The target was the SPOR domain-containing protein from Methyloceanibacter.

Target sequence: MMAQPNMMPVPSIQQPGAAPQQMAAATPAAAPPAAASSYVVQLGSTKSQTDALANFADAQQKYPSLLGSYQPLVRKTDLGPKGTWYRLQVGPLADKDAAYRLCGQLKAKGHGDCLVMAQ

Starting nanobody, numbered sequentially along the chain: QVQLVETGGGLVQAGGSLRLSCVASGGTSSIYIMGWFRQAPGKERDFVAGIYRSDDSIYYQDSVKGRFTISRDNAKNTVYLQMNSLKPEDTAVYYCKASRREGDDGFILETVWGRGTLVTVSS

The predicted pose of the binder on its target:
Amino acid sequence: MMAQPNMMPVPSIQQPGAAPQQMAAATPAAAPPAAASSYVVQLGSTKSQTDALANFADAQQKYPSLLGSYQPLVRKTDLGPKGTWYRLQVGPLADKDAAYRLCGQLKAKGHGDCLVMAQ
Amino acid sequence: QVQLVETGGGLVQAGGSLRLSCVASGGTSSIYIMGWFRQAPGKERDFVAGIYRSDDSIYYQDSVKGRFTISRDNAKNTVYLQMNSLKPEDTAVYYCKASRREGDDGFILETVWGRGTLVTVSS
């Protein structure tokens, strides 16, 4: 018999601390920035980490309103006979809609190499 | 390796129309974007239009919306740019671009450019 009795019952003076105890945790209406994102936006790939970082710097200068607040994420991917590649990503983004919005804005400016990826 | 060949450029009077074609060959099943860019004399290469293979999403630069239409024929691995109501400021070398990817993780392997086709719009 756990958890429950809770209930309720009794609000009177004895609205024990049980009634309001979680309220503060449930109040925040604004979504905080995600501490660990489930989404990134991939901007392209290169044969070296140096090229990936240079491409990000160029993209950031070209689209400062879209990319100016991001740091690059460079993920190494080994494709065996096709070689080692470095994927340039930005994030974390808090939700899927934010990732798709960023990607759509980049595509509209001509950066069509743009993929939304879950992590 | 993907190769791109543009055709359809030429000289046209202002107000006229022109249709560009870009034929892709090679490993074309890996292409997920095709599009058009242009470079006017003395300017940087600039985006015109792009089309995603997977869902036919289409994007245009604002200055060409309503005048230019991008379309594709997957059976021929061809992307078209119909250019209507042409203006002298549309004069440029027009380049086809393709982006290819590999794997289910969406990894992008490379971007490929065509040689370009010259469009001249006279007043």

Every structure and outcome here was computed, and no binding was measured.

The first design changed Asp104 to Glu and Ile108 to Pro, both in the binder's CDR3 loop, and was disfavored by the calculation. Asp104 had made no lasting contact, but Ile108 had rested against target Asp113 and hydrogen-bonded through its backbone to target Ser45. The mutant could not be placed reliably on the target. Proline restricts the backbone and lacks an amide hydrogen, which may have disturbed the loop. The starting nanobody remained the parent sequence.

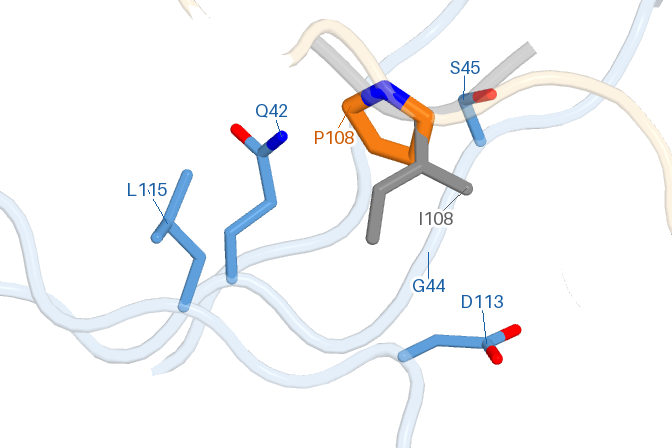
Ile108 to Pro near target Ser45 and Asp113, with the old side chain gray, the new one orange and target residues blue. These views use one predicted model apiece and draw its polar contacts as dashes; a bond that most other predictions lack is treated as absent in the text.

Mutating Gly106 to Ala and Phe107 to Asp in CDR3 was about neutral, and neither change was kept. Position 106 only grazed the target in either form. Phe107 had lain against target Leu79, Trp85 and Arg87, whereas the aspartate met target Met117 and made a backbone hydrogen bond to target Gln42. Binder Leu109 also gained a main-chain bond with target Ser45. The new bonds may have offset the lost aromatic packing.

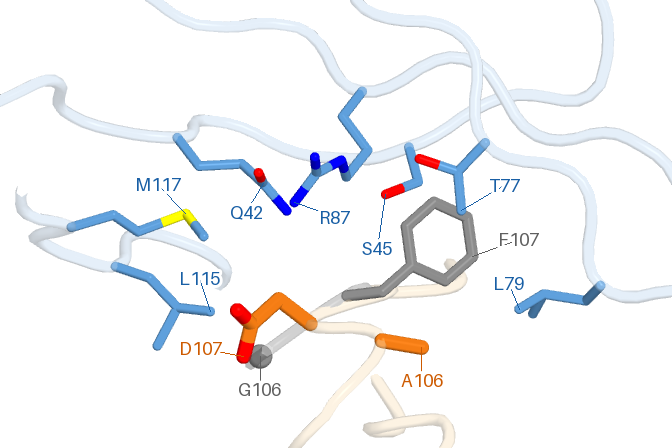
Gly106 to Ala and Phe107 to Asp, with target Gln42, Leu79, Arg87 and Met117.

The next design combined Ile108 to Tyr with Thr111 to Asp in CDR3, and the calculation disfavored it. No dependable binding geometry emerged. In the parent sequence, Thr111 hydrogen-bonded to target Asp113, and Ile108 touched the same residue. A second carboxylate there might have been repelled, or the larger tyrosine might have fitted poorly. Both mutations were dropped.

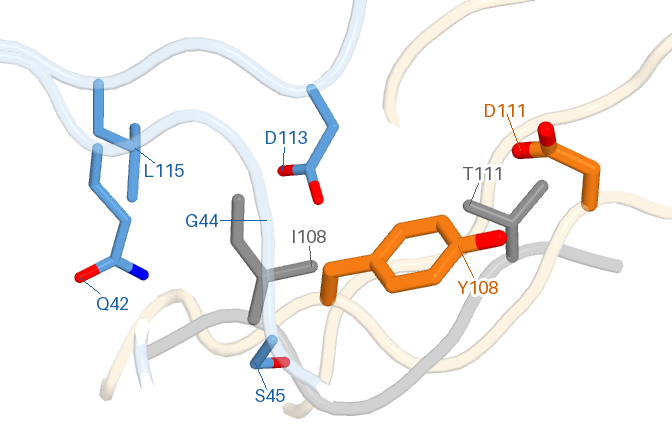
Ile108 to Tyr and Thr111 to Asp, with target Ser45, Asp113 and Leu115.

Tyr59 to Trp in CDR2, made together with Ile108 to Leu, was also disfavored and set aside. Tyr59 had lain against Lys107 and Ala108 on a target helix, while Ile108 had engaged target Ser45 and Asp113. Although both mutations preserved chemical class, the binder's placement became uncertain. Side-chain shape may therefore have mattered at one or both sites.

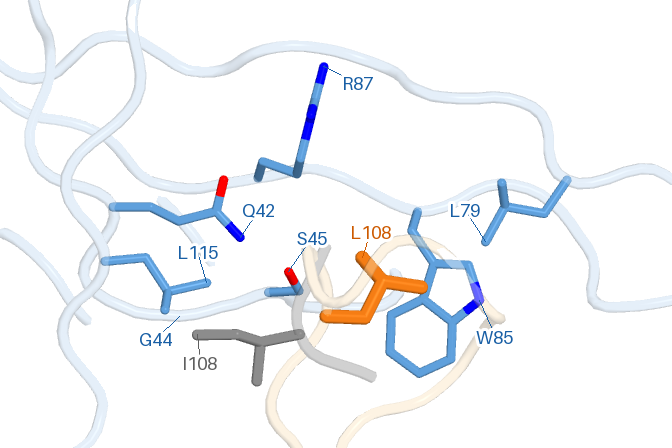
Ile108 to Leu, with target Ser45, Leu79, Trp85 and Arg87.

A design carrying Ile33 to Ser in CDR1 and Phe107 to Gln in CDR3 was favored by the calculation. Ser33 gave up the isoleucine's contact with target Gly112. Gln107 lost the ring's contacts with target Leu79 and Trp85, but stayed against target Arg87 and added a backbone hydrogen bond to target Gln42. Aspartate had formed that bond too, suggesting that replacing the ring let the loop settle differently. Neither mutation could be credited alone, and both entered the parent sequence.

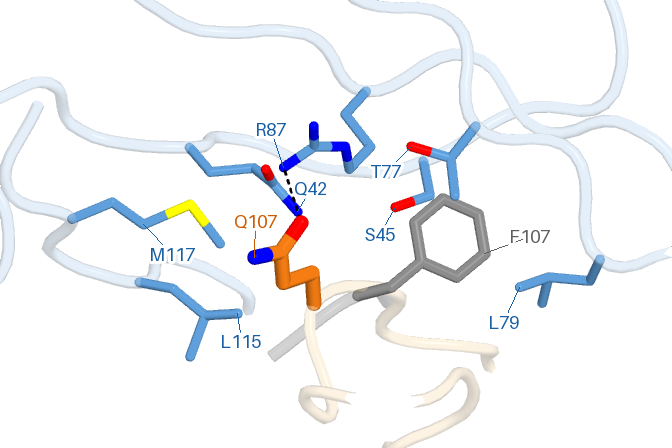
Phe107 to Gln, with target Gln42, Leu79 and Arg87.

Changing Tyr52 to Met in CDR2 while returning Gln107 to Phe was disfavored. Methionine kept the tyrosine's contact with target Lys107 but not with Gly112. Phe107 lay against target Thr77, Leu79 and Arg87, and its backbone bonded to target Ser45 in place of Gln42. Binder Ser99 and Leu109 gained contacts with target Asp113 and Gln42, respectively. The added packing apparently did not repay the loss of the tyrosine, the glutamine or both, so the parent sequence stood.

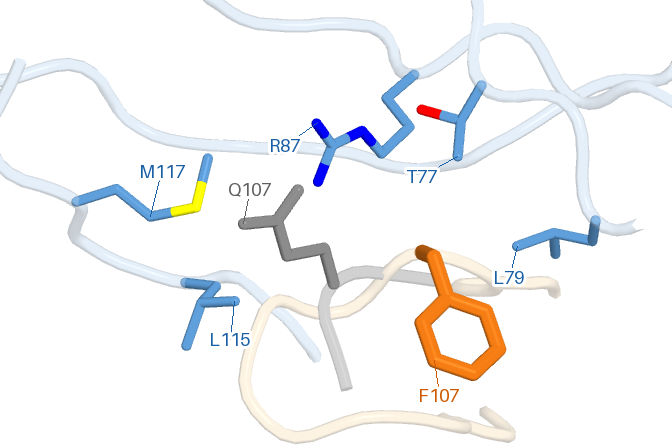
Gln107 to Phe, with target Thr77, Leu79 and Arg87.

Tyr59 to Leu and Leu109 to Ala, in CDR2 and CDR3, gave a strongly disfavored design that was discarded. Leu59 still reached target Lys107 but no longer Ala108. Ala109 formed backbone hydrogen bonds with target Ser45, yet lost the leucine's packing against target Asp113 and Leu115. Both side chains had shrunk, and the backbone bonds probably could not compensate for the surface left uncovered.

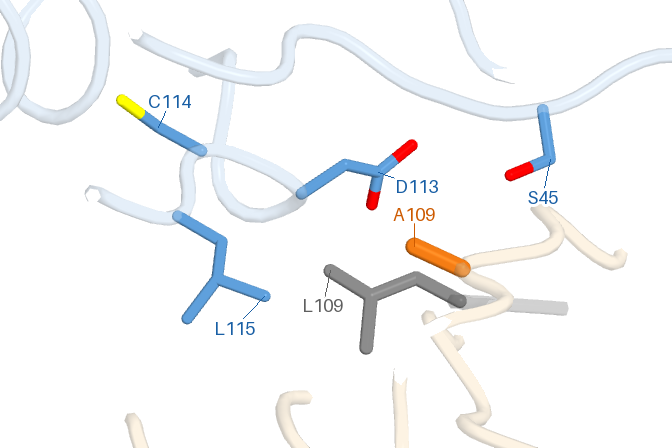
Leu109 to Ala, with target Ser45, Asp113 and Leu115.

When Glu102 to Asn was paired with Ile108 to Leu in CDR3, the calculation strongly disfavored the result. Glu102 had lain against target Lys82 and formed a salt bridge with it, which the neutral asparagine reduced to a hydrogen bond. Ile108 by then sat against target Ser45, Trp85 and Arg87, and leucine kept those contacts while adding target Leu79. The lost charge pair was the more visible explanation, although Leu108 had also appeared in an earlier disfavored design. Neither mutation was retained.

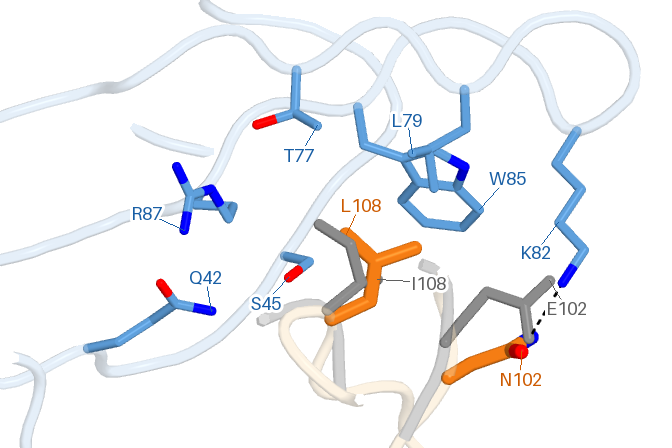
Glu102 to Asn and Ile108 to Leu, with target Leu79, Lys82, Trp85 and Arg87.

Another design changed Tyr32 to Ala in CDR1 and Ile108 to Trp, and it too was strongly disfavored. Tyr32 had hydrogen-bonded to the backbone of target Cys114 and leaned on target Leu115, roles that a methyl group could hardly fill. Tryptophan may also have been too bulky for the site beside target Trp85 and Arg87. With no trustworthy model of this complex, both explanations stayed tentative, and the parent sequence was unchanged.

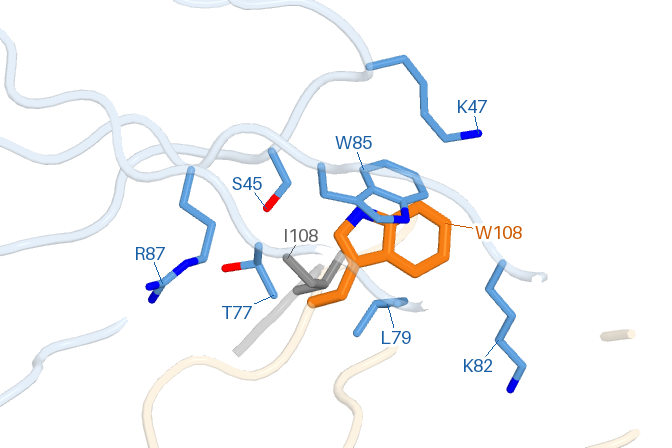
Ile108 to Trp laid onto the parent's pose, with target Ser45, Trp85 and Arg87.

The CDR3 mutations Leu109 to Val and Thr111 to Arg were disfavored as a pair and not carried forward. Valine stayed against target Asp113 and gained a backbone bond to target Ser45, but lost target Leu115. Arg111 replaced a hydrogen bond to Asp113 with packing and a salt bridge, and binder Tyr32 gained bonds to the backbone of target Gly112 and Asp113. These gains did not explain the outcome. The shorter reach of valine, or the cost of confining a flexible arginine, may have outweighed them.

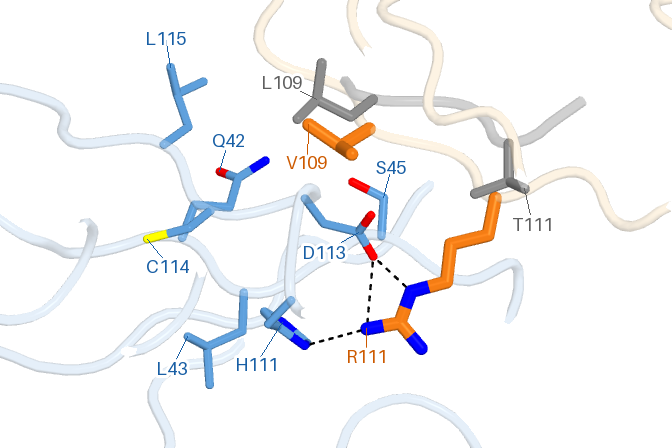
Leu109 to Val and Thr111 to Arg, with target Ser45, Asp113 and Leu115.

Asp56 to Gly in CDR2, combined with Leu109 to His, was favored by the calculation. Position 56 had no persistent contact before or after. His109 kept the contact with target Leu115, spread across target Gln42, Leu43 and Gly44, and hydrogen-bonded to Gln42, Ser45 and the backbone of Asp113 on the target. Binder Tyr32 and Ser99 gained packing against Asp113, and binder Arg101 bonded to the backbone of target Cys114, although binder Thr111 lost its bond to Asp113. A ring able both to pack and to hydrogen-bond plausibly suited this partly polar patch, though the glycine could have contributed indirectly. Both mutations joined the parent sequence.

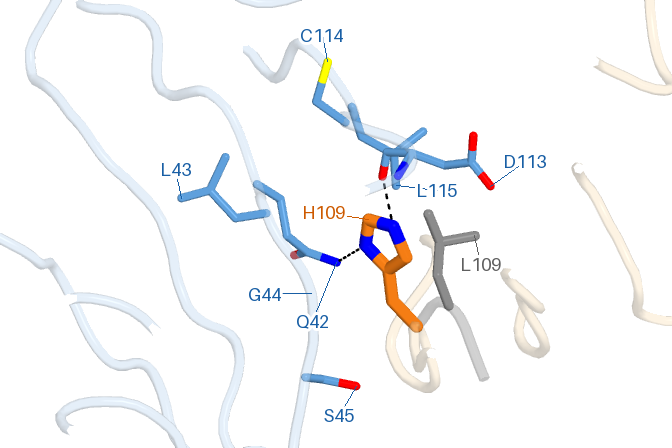
Leu109 to His, with target Gln42, Leu43, Gly44, Ser45, Asp113 and Leu115.

With Ser99 to Thr and Arg101 to His in CDR3, the calculation showed no clear preference, and the parent sequence was retained. Threonine preserved the hydroxyl group, along with the hydrogen bond and packing at target Asp113. His101 remained against target Leu115 but lost the arginine's bonds to the backbone of target Asp113 and Cys114, while binder Tyr32 stopped packing against Asp113. Those lost contacts seemed to be dispensable here.

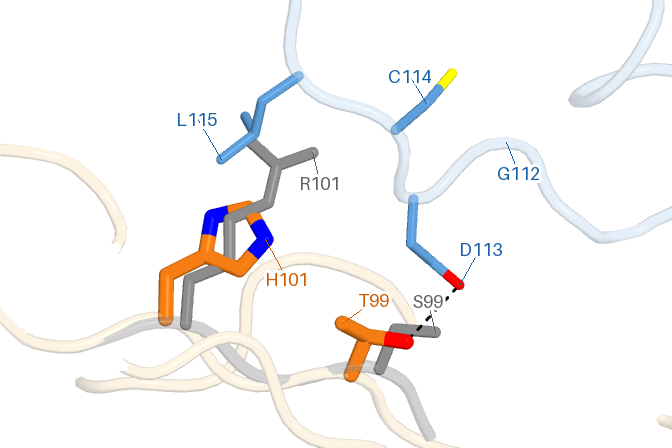
Ser99 to Thr and Arg101 to His, with target Asp113, Cys114 and Leu115.

The design that changed Ser29 to Phe in CDR1 and Asp104 to Ala in CDR3 was favored and became the parent sequence. Neither position held a stable contact in either form, so direct interactions did not explain the gain. Elsewhere, binder framework residues Glu44 and Arg45 engaged target Lys62, and the backbone of binder Asp105 bonded to target Gln42. Binder Tyr32 and Ser99 lost packing against target Asp113, and binder Lys97 lost a bond to target Gly110. The mutations may have altered loop shape and thereby the seating of the nanobody.

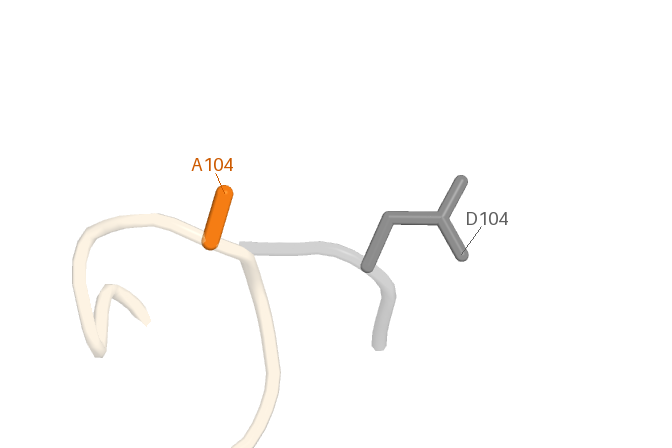
Asp104 to Ala, with the old binder laid onto the new pose and no target residue near enough to draw.

Asp55 to Tyr in CDR2 and Thr111 to Val left the calculation essentially indifferent, and they were not adopted. Asp55 had only brushed target Lys107, and the tyrosine found no lasting partner. Thr111 had already lost its bond to target Asp113, so exchanging its hydroxyl for a methyl group presumably cost little.

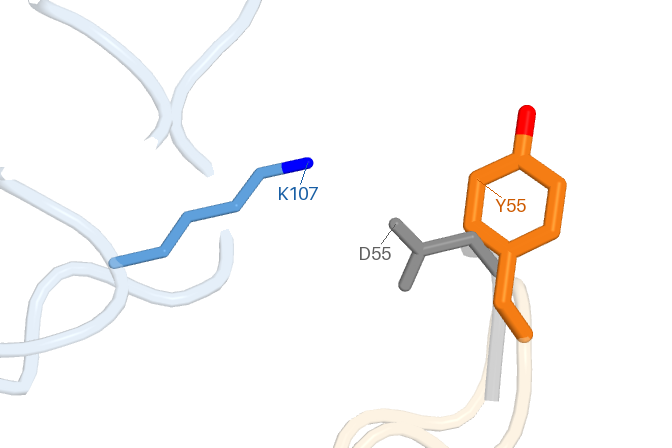
Asp55 to Tyr, with target Lys107.

Mutation of Tyr52 to Leu and His109 to Leu was strongly disfavored, leaving the parent sequence in place. Tyr52 had covered target Lys107 and Gly112 and hydrogen-bonded to the lysine's backbone. His109 had nestled against target Gly44, Ser45 and Asp113, bonding to the latter two. Leucine side chains could supply neither flat rings nor hydrogen bonds, which may be why no reliable arrangement of the complex was found.

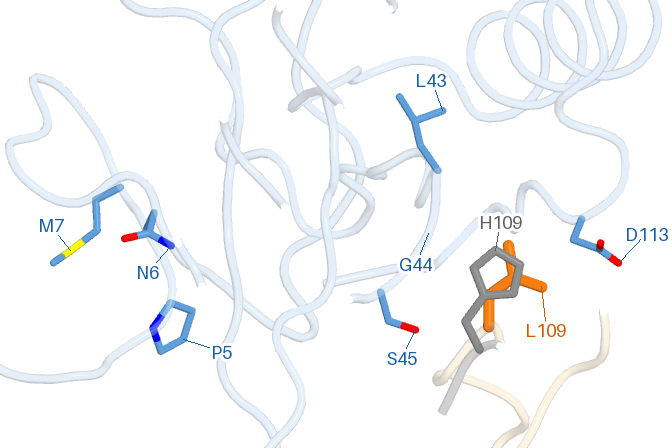
His109 to Leu, with target Leu43, Gly44, Ser45 and Asp113.

A design with Tyr52 to Asn and Tyr59 to Ile, both in CDR2, was strongly disfavored by the calculation and was not kept. The tyrosines had together covered target Lys107, Ala108 and Gly112, but neither replacement held any contact. The nanobody shifted, with its Glu44 and Arg45 leaving target Lys62 and Glu44 moving onto target Lys109. Binder Asp105 and Gln107 found target Arg87 and Thr77, respectively. The aromatic pair had probably helped to fix the binder's orientation.

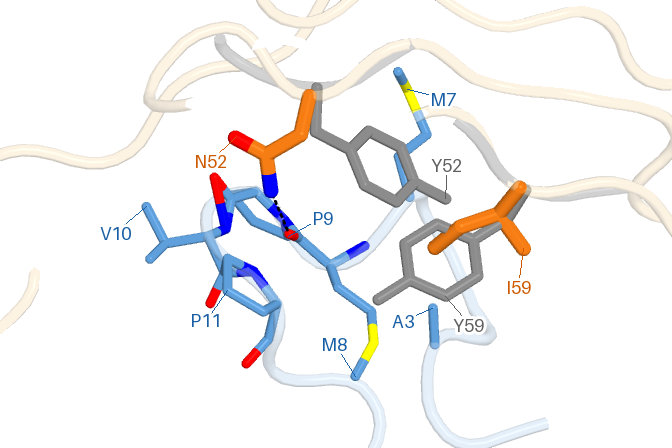
Tyr52 to Asn and Tyr59 to Ile, with the old binder laid onto the new pose and target Ala3 and Met7 through Pro11 drawn.

The best design overall carried Ser29 to Phe, Ile33 to Ser, Asp56 to Gly, Asp104 to Ala, Phe107 to Gln and Leu109 to His. It was strongly favored over the starting nanobody, and its interface was predicted with confidence.

Final sequence: QVQLVETGGGLVQAGGSLRLSCVASGGTFSIYSMGWFRQAPGKERDFVAGIYRSDGSIYYQDSVKGRFTISRDNAKNTVYLQMNSLKPEDTAVYYCKASRREGADGQIHETVWGRGTLVTVSS

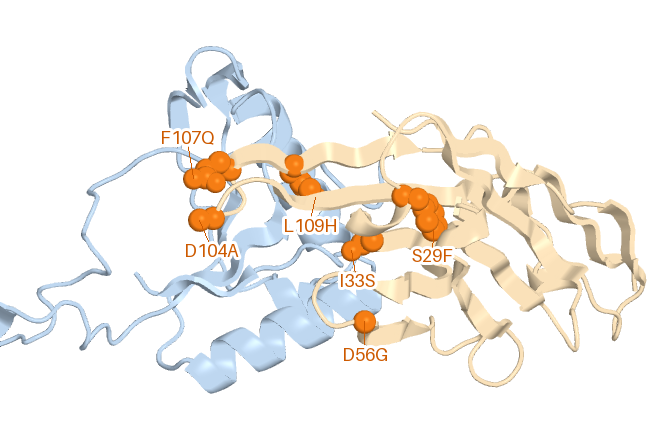
The whole final complex, with the target pale blue, the binder pale orange and side chains that differ from the start as orange spheres.

Against this target, the predictions favored a binder that combined aromatic packing with a hydrogen-bonded CDR3. Binder Phe37, Phe47, Tyr52 and Tyr59 gathered around the target stretch from Lys107 to Gly112. In CDR3, the backbone of residues 105 to 107 bonded to target Gln42 and Ser45, with glutamine at 107 in the favored designs. The preferred loop also had histidine at 109 to pack and bond between target Ser45 and Asp113, a small hydroxyl side chain at 99 for Asp113, glutamate at 102 for target Lys82, and isoleucine at 108 against target Leu79 and Trp85.

The predictions disfavored every design that replaced binder Tyr52, Tyr59 or Ile108, even conservatively, as well as those that removed the charge at 102, shortened residue 109 or returned it to leucine, or put a charge at 111. Because mutations always came in pairs, these preferences were inferences about the individual positions. Binder positions 55 and 101 tolerated the changes tried, and added contacts alone did not ensure that a design was favored.